# Shaping an antibody interface on a Leviviricetes coat protein

A tyrosine flanked by two aspartates stands out on the Leviviricetes coat protein, offering a broad aromatic face amid charged side chains. The antibody Fv studied here was modelled against this residue and the surrounding strands and loops.

Target sequence: MAFVDPIDIVYNSVTVHLPRVETGGRRSVYKSVDDIFTLTISHTEQKNRVRTVVRLDRTIVVPDPVSAVNDYDTCTIQTVIERPKFGFTMTDVERQSSSMGGLLTNATIDKLFGTES

Starting antibody: VH: EVQLVESGGGLVQPGGSLRLSCAASGFTVSDYYIHWVRQAPGKGLEWVGALIKGLGPVYNSNLKSRFTISRDTSKNTVYLQMNSLRAEDTAVYYCARVGDSYSFRQLAYWGQGTLVTVSS VL: DIQMTQSPSSLSASVGDRVTITCRASESVFDDLSWYQQKPGKAPKLLIYNADDLESGVPSRFSGSGSGTDFTLTISSLQPEDFATYYCKQDYRHRHTFGQGTKVEIK

Modelled complex:
């Protein structure tokens, strides 16, 4: 197992514990006790390529104002690392990942909600 | 052994009501997401709704005003209440359970279905 | 709601053929797609979940692939017991949606 159990994330200054709830060959699922957060880590291998996905889902109640029946919707944010099996070192990918992470500040998200590019 | 048995199907006139039951054994209904899926004769599968563990039910957008999903944990049974029935509601109705208690996704266990016929 | 479109609606094939069925979502469902097999008069049977995970007890000739909006079910060498109708279902939204089905018939 490459990751600790549980994995902790911080949301709105609150630590959210994500215990592992599924472990399969190339996929593991971590889920908060209240079912709001789901973290999925998966790997897909093709002949000469590897695709790794780290996916965070947050599901909330979105009330239906017409029927007053609860509805649910999900916001998904994920990182996809797709690379050839050869030619990119671990350090190469770490550097690229750090550049992407450093870009996604609150200020950047504000611009994205304004549909800027 | 996980089992789901639907009952309560039958002939009903348009505008009528019918309550279907899904009796579960081998697991506790409050621990899993339970779904209803229907199939009109000669047609494909149509998702009807689900009773979500720890949350309220969710429905097919076209059916939510007429159908209600509930459960009775003392009887380990899930219900589908169908009101204002129409001819197009004629179908075999299945209940189904997700593969594990943390998921709302794949439907790994299915009952054999119960036929509802809406005809004058 | 997310619309799921299967292609083709039906096909004819012989035992031993490689069969490919596609499913397209009207918006991204990520990897949250399952495949079901149904024979006449029977309840559906889960084959594939999470786009490419094989359900326990399902023969290895079945495989799934795809992500986002485009998904494929493949039967590498069709067997007599595989003549059935196949459905995809998106599992991303709590309001699930089936494709219209693909009937696989004997040629």
């Amino acid at each position: 197992m490459a990751f600790v159990d549980p994995i902790d994330i911080v949301y709105n200054s609150v630590t959210v514990h994500l215990p592992r709830v599924e472990t399969g060959g190339r996929r593991s699922v971590y889920k908060s006790v209240d079912d709001i957060f789901t973290l999925t880590i998966s790997h897909t291998e093709q002949k000469n390529r590897v695709r790794t996905v780290v996916r965070l889902d947050r599901t909330i109640v979105v009330p239906d104002p017409v029927s007053a029946v609860n509805d649910y919707d999900t916001c998904t944010i994920q990182t996809v690392i797709e690379r050839p099996k050869f030619g990119f070192t671990m350090t190469d990918v770490e550097r690229q990942s750090s550049s992407m992470g450093g870009l996604l500040t609150n200020a950047t998200i504000d611009k994205l909600f304004g549909t800027e590019s | 052994e996980v089992q789901l048995v639907e009952s309560g199907g039958g002939l009903v006139q348009p505008g009528g009501s019918l309550r279907l039951s899904c009796a579960a054994s081998g697991f506790t209904v409050s621990d899993y997401y339970i779904h209803w899926v229907r199939q009109a004769p000669g047609k494909g599968l149509e998702w009807v709704g689900a009773l979500i563990k720890g949350l309220g039910p969710v429905y097919n957008s076209n059916l939510k005003s007429r159908f209600t999903i509930s459960r009775d944990t003392s009887k380990n049974t899930v219900y589908l209440q169908m009101n204002s029935l129409r001819a197009e509601d004629t179908a075999v109705y299945y209940c189904a359970r997700v593969g594990d208690s943390y998921s709302f996704r794949q439907l790994a266990y299915w009952g054999q279905g119960t036929l509802v016929t809406v005809s004058s | 709601d997310i619309q799921m479109t299967q292609s083709p609606s039906s096909l004819s094939a012989s035992v031993g053929d490689r069969v490919t069925i596609t499913c397209r979502a009207s918006e991204s469902v990520f990897d949250d797609l399952s495949w079901y097999q149904q024979k006449p008069g029977k309840a559906p049977k889960l084959l594939i979940y999470n786009a490419d995970d094989l359900e326990s007890g399902v023969p290895s000739r079945f495989s799934g692939s795809g992500s986002g909006t485009d998904f494929t079910l493949t039967i590498s060498s069709l067997q007599p017991e595989d003549f059935a109708t196949y459905y995809c279902k998106q599992d991303y939204r709590h309001r699930h949606t089936f494709g219209q089905g693909t009937k696989v018939e004997i040629k």

All structures and outcomes here are computed predictions of binding, not measurements. HC and LC mark the antibody's heavy and light chains, each numbered sequentially rather than by an antibody scheme. Each trial was compared with the parent, the best design up to that point.

At the start, HC L55 and LC H94 rested against target Y72, while LC R95 and R93 formed salt bridges with target D71 and D73, respectively.

## The light chain around target R55

Trial 1 combined LC F30L, Y49E and D53G and was predicted to destabilize the complex greatly. LC F30 had lain against target R55, T76 and Q78, while LC Y49 and D53 sat near target E22. The variant could not be placed reliably, so the lost aromatic ring and the new acid at LC 49 are only possible causes.

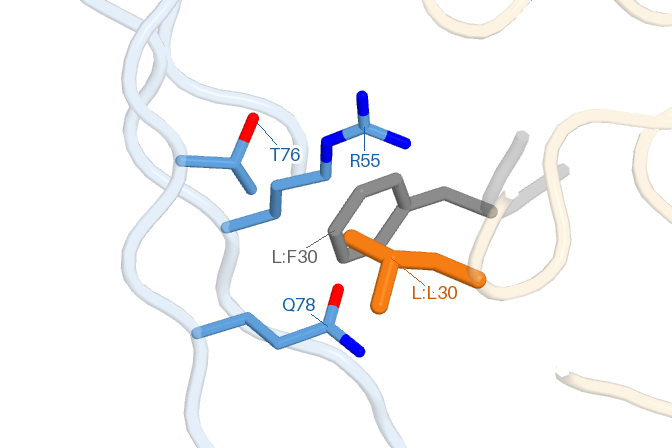
LC F30L is shown with target R55, T76 and Q78, with the old side chain gray, the new one orange and target residues blue. Each close-up shows one of several predicted models, with close polar atoms joined by dashes; some don't hold up in repeat predictions, and the text doesn't count them.

In trial 2, HC G56R with LC D32E, Y49W and Y92W scored far below the parent. The HC G56 backbone had hydrogen-bonded to target Y72, LC D32 had paired with target R55, and LC Y92 had hydrogen-bonded to target T74 and T76. Larger side chains may have disturbed these contacts, but no dependable structure emerged.

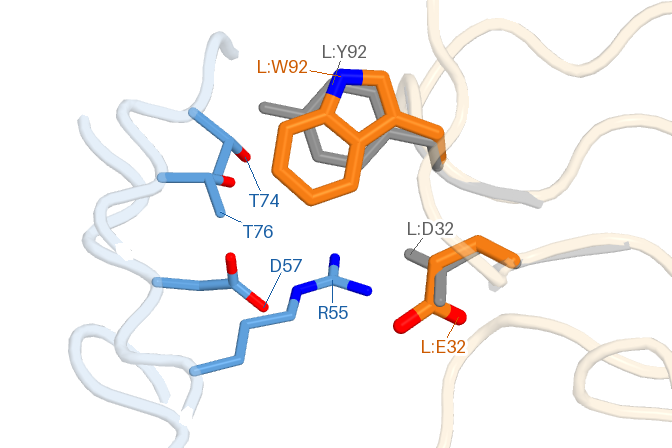
LC Y92W and D32E are overlaid on the parent's pose beside target R55, D57, T74 and T76.

Trial 3 paired HC G54K with LC F30Y, and predicted affinity decreased. HC G54 had made no consistent contact, and tyrosine preserved the ring at LC 30. With the new binding geometry uncertain, contacts did not explain the decline.

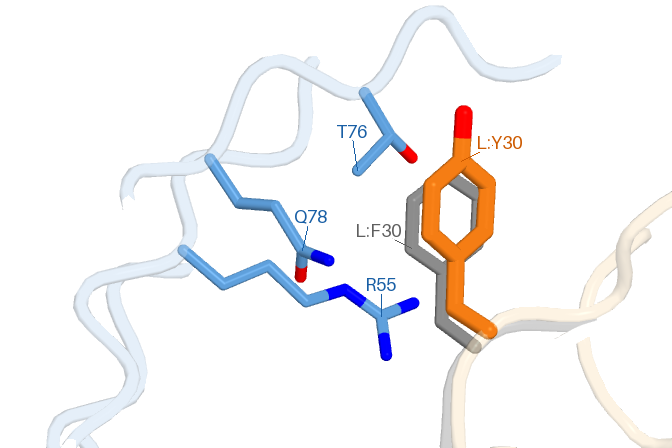
LC F30Y is shown with target R55, T76 and Q78.

Trial 4 combined LC F30Y with HC F104R and Q106S and scored about level with the parent, which was retained. LC Y30 covered the same target residues as phenylalanine, HC R104 grazed target E22, and HC 106 still had no lasting partner. HC D100 lost its unfavorable proximity to target E22, while HC Y102 lost packing against target V21 and K31, changes that may have offset each other.

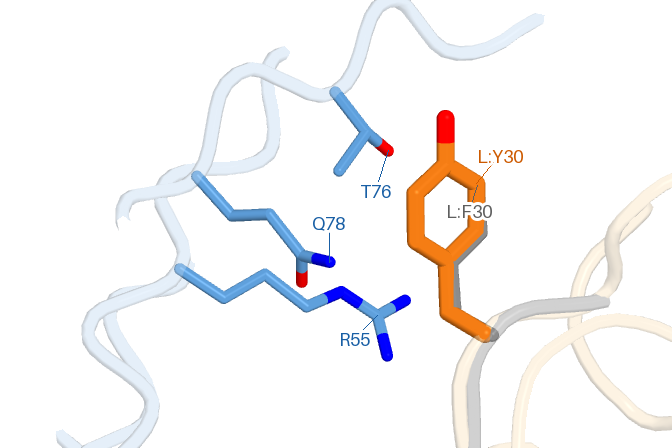
Target R55, T76 and Q78 are drawn around LC F30Y.

## The heavy-chain loops near target D35 and E22

Trial 5 introduced HC K53R and F104R, and the predicted effect was positive, making this the new parent. HC R53 only brushed target D35, as lysine had, and HC R104 gained a faint contact with target T74. Added positive charge may suit this largely acidic site, but such slight contacts did not explain the gain.

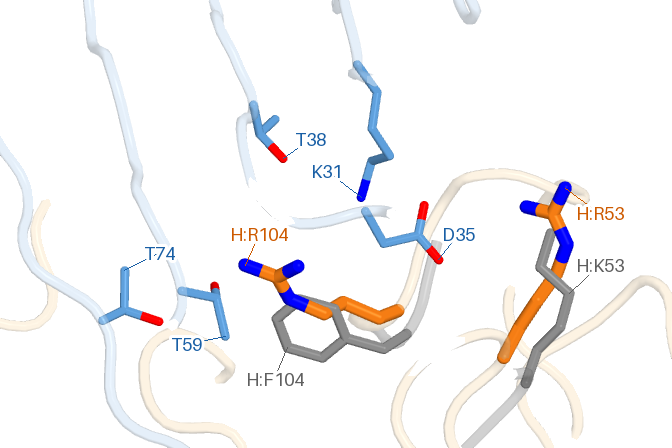
HC F104R and K53R appear with target K31, D35, T38, T59 and T74.

In trial 6, HC Y33N, D100Y and R104T with LC Y92Q were predicted to be severely damaging. Replacing HC D100 removed an acid near target E22, but the set also removed the LC Y92 side chain, which had packed against and hydrogen-bonded to target T76. That loss may have outweighed any relief, though the variant's placement was unresolved.

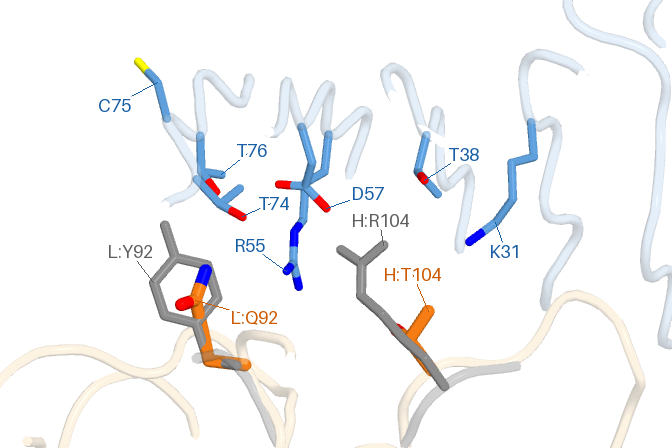
LC Y92Q and HC R104T are overlaid on the parent's pose, with target residues including K31, R55, T74 and T76.

Trial 7, with HC L55R, Y102L and R104W, scored below the parent. HC R55 still leaned on target Y72 but lacked the backbone hydrogen bond that leucine had made. HC L102 met target E22, giving up tyrosine's packing on target V21 and backbone bond to target K31, while HC W104 hardly reached that lysine. The lost bonds plausibly contributed.

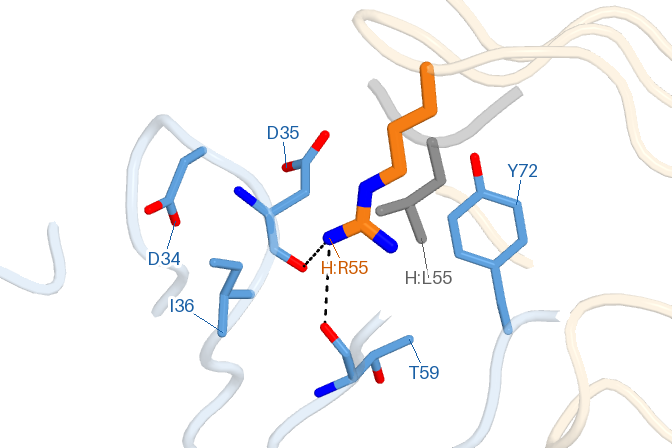
HC L55R is shown with target D34, D35, I36, T59 and Y72.

With HC R53N, P57Y and R104Y in trial 8, predicted affinity decreased sharply. All three old residues had touched the target only lightly, and no trustworthy arrangement was found for the new ones. Removing positive charges, or a proline that could stiffen CDR-H2, might have been responsible.

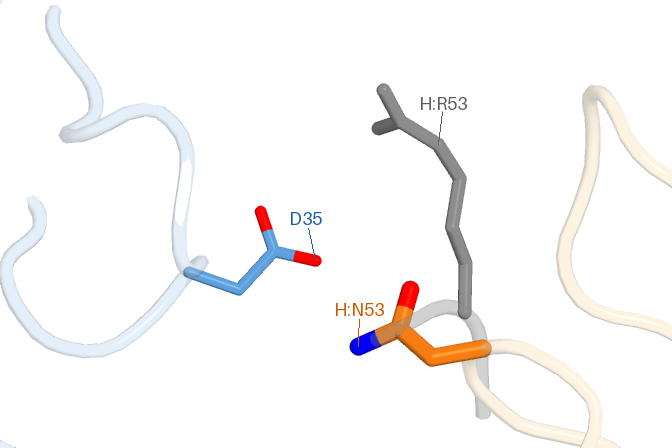
HC R53N is overlaid on the parent's pose near target D35.

Trial 9 brought together HC Y33D, G54K and S103G with LC F30Y. The set was predicted to stabilize the complex and was carried forward. Where glycine had scarcely reached target D35, HC K54 lay along target D34 and D35 and made a backbone hydrogen bond to the latter. HC R53 gained a bond to the target V33 backbone, and LC Y30 restored packing against target R55.

These gains may have outweighed placing HC D33 near the like-charged target D35. HC G54K and LC F30Y had scored below the parent in trial 3, so their effect apparently depended on the surrounding sequence.

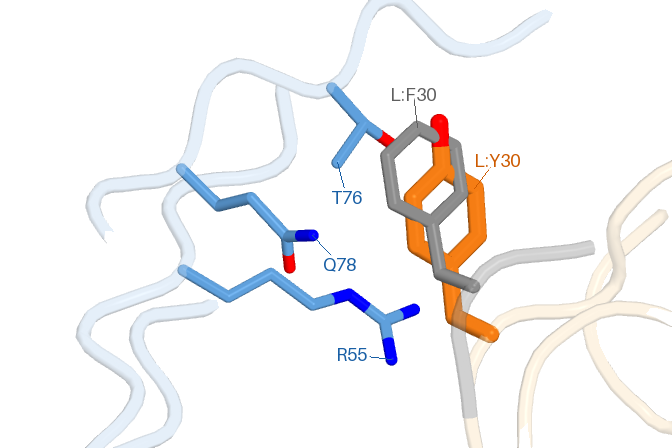
LC F30Y appears beside target R55, T76 and Q78.

## CDR-L1 and the heavy-chain loops

The substitutions of trial 10, HC L55M with LC Y30L and D31M, had a strongly negative predicted effect. HC L55 had nestled against target D35 and Y72, and LC D31 had formed a salt bridge with target R27, which methionine cannot make. The new geometry was uncertain. As in trial 1, leucine at LC 30 accompanied a large drop, suggesting, without proving, a preference for a ring.

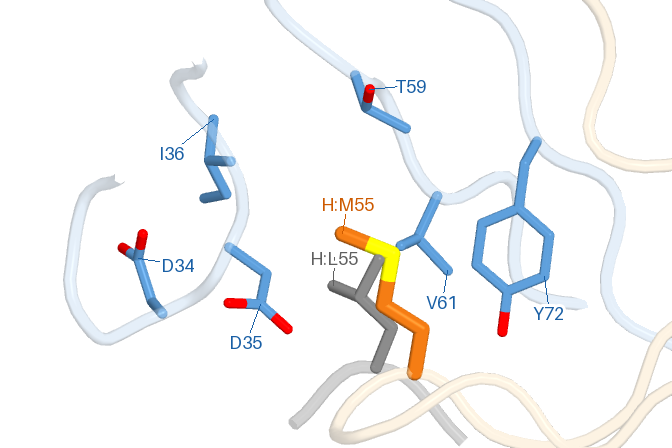
HC L55M is shown among target residues including D35, I36 and Y72.

Trial 11 restored starting residues through HC R53K, HC R104F and LC Y30F, and scored far below the parent. HC K53 lost arginine's salt bridge to target D35 and its bond to the target V33 backbone. HC F104 still contacted target E22 but could not pair with its charge. Because LC F30 kept tyrosine's packing partners, the lost arginines seem the likelier cause.

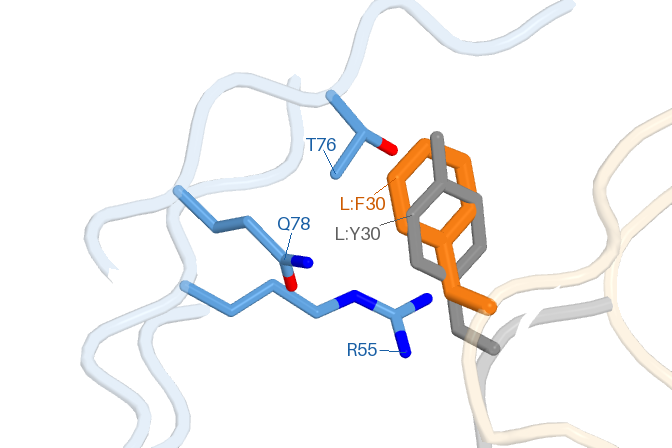
LC Y30F is drawn with target R55, T76 and Q78.

## The target strands bearing E22, R27 and D73

Trial 12 combined HC V58L and S101F with LC N50Q and was predicted to destabilize the complex markedly. HC V58 had rested on target Y72, HC S101 had hydrogen-bonded to the target V21 backbone, and LC N50 had bonded to target E22 and R27. Every replacement was larger, so crowding is plausible, although no reliable structure showed it.

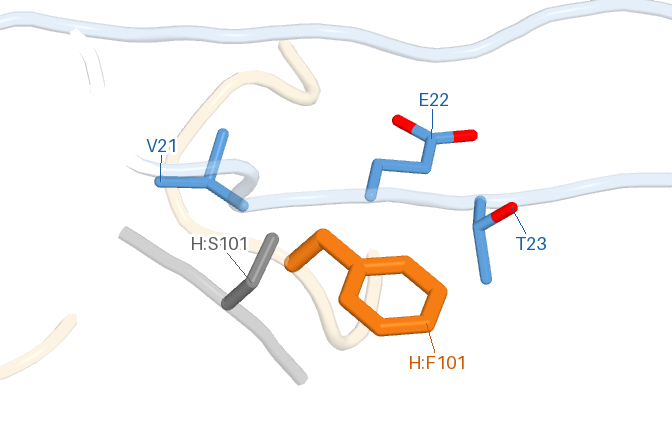
HC S101F is shown with target V21, E22 and T23.

For trial 13, HC K54N with LC D32E, N50H and R93Y, predicted affinity decreased steeply. LC Y93 lay against target T74, forfeiting the salt bridge to target D73, and HC N54 hydrogen-bonded to the target's acidic loop without lysine's packing. LC H50 kept contact with target R27 but lost the bond to target E22. New salt bridges from LC E32 and D31 apparently could not compensate.

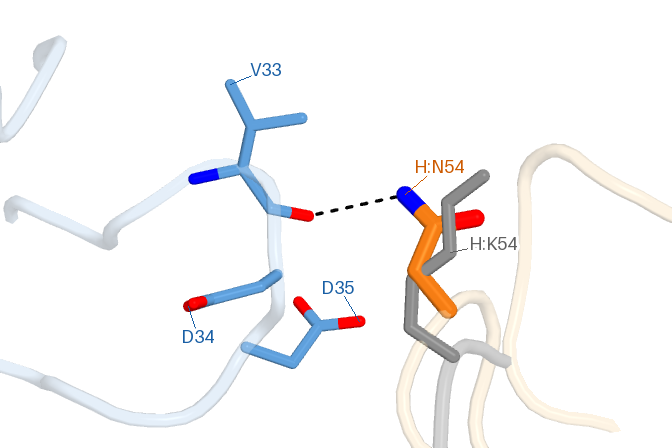
HC K54N appears with target V33, D34 and D35.

In trial 14, HC I52L and Q106S with LC R93K were predicted to be advantageous and were kept. HC L52 settled against target Y72, which isoleucine had only skimmed, and LC K93 preserved the salt bridge to target D73. HC S106 made no stable contact, while HC S101 gained a hydrogen bond to target E22. Leucine's different branching may fit the ring better, but no substitution was tested alone.

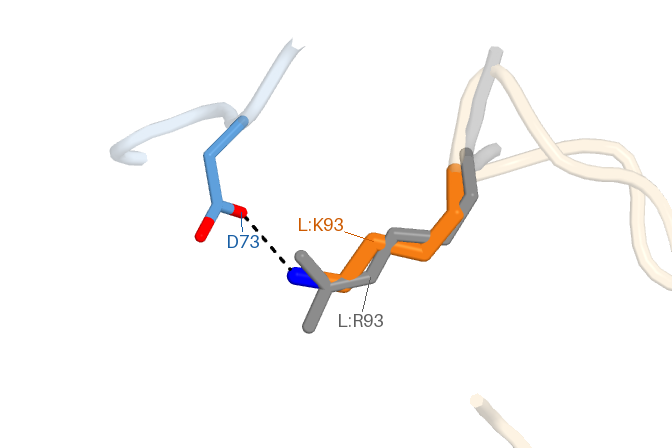
LC R93K is shown with target D73.

## The whole interface

The trial 14 design was the best overall and scored far above the start, with moderate confidence in its modelled interface. It carried HC Y33D, I52L, K53R, G54K, S103G, F104R and Q106S, plus LC F30Y and R93K.

Final antibody: VH: EVQLVESGGGLVQPGGSLRLSCAASGFTVSDYDIHWVRQAPGKGLEWVGALLRKLGPVYNSNLKSRFTISRDTSKNTVYLQMNSLRAEDTAVYYCARVGDSYGRRSLAYWGQGTLVTVSS VL: DIQMTQSPSSLSASVGDRVTITCRASESVYDDLSWYQQKPGKAPKLLIYNADDLESGVPSRFSGSGSGTDFTLTISSLQPEDFATYYCKQDYKHRHTFGQGTKVEIK

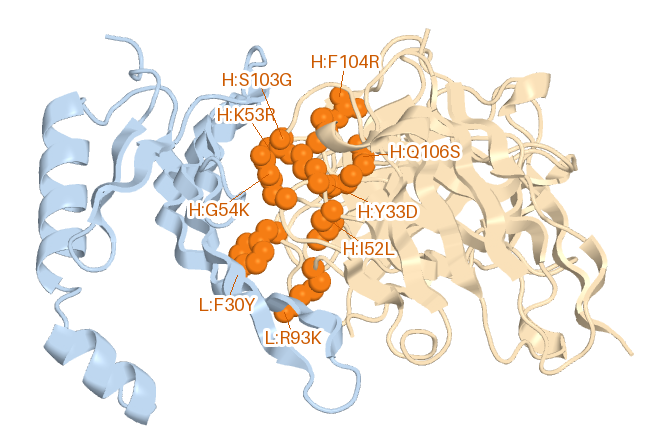
The final complex is shown with the target pale blue, the antibody pale orange and side chains that differ from the start as orange spheres.

The predictions favor enclosing target Y72 with aliphatic side chains at HC 52, 55 and 58, alongside LC H94. They also favor basic residues facing the target's acids: HC R53 and K54 at target D34 and D35, HC R104 near target E22, HC K64 at target D64, LC R95 at target D71, and lysine or arginine at LC 93 for target D73. Around target R55 and T76, they favor aromatic rings at LC 30 and 92, with aspartate at LC 32.

Substitutions came in groups, so the cautions are inferences. The predictions argue against neutralizing those basic residues, putting leucine at LC 30, replacing HC L55 or LC Y92, and enlarging the small polar side chains at HC 101 and LC 50.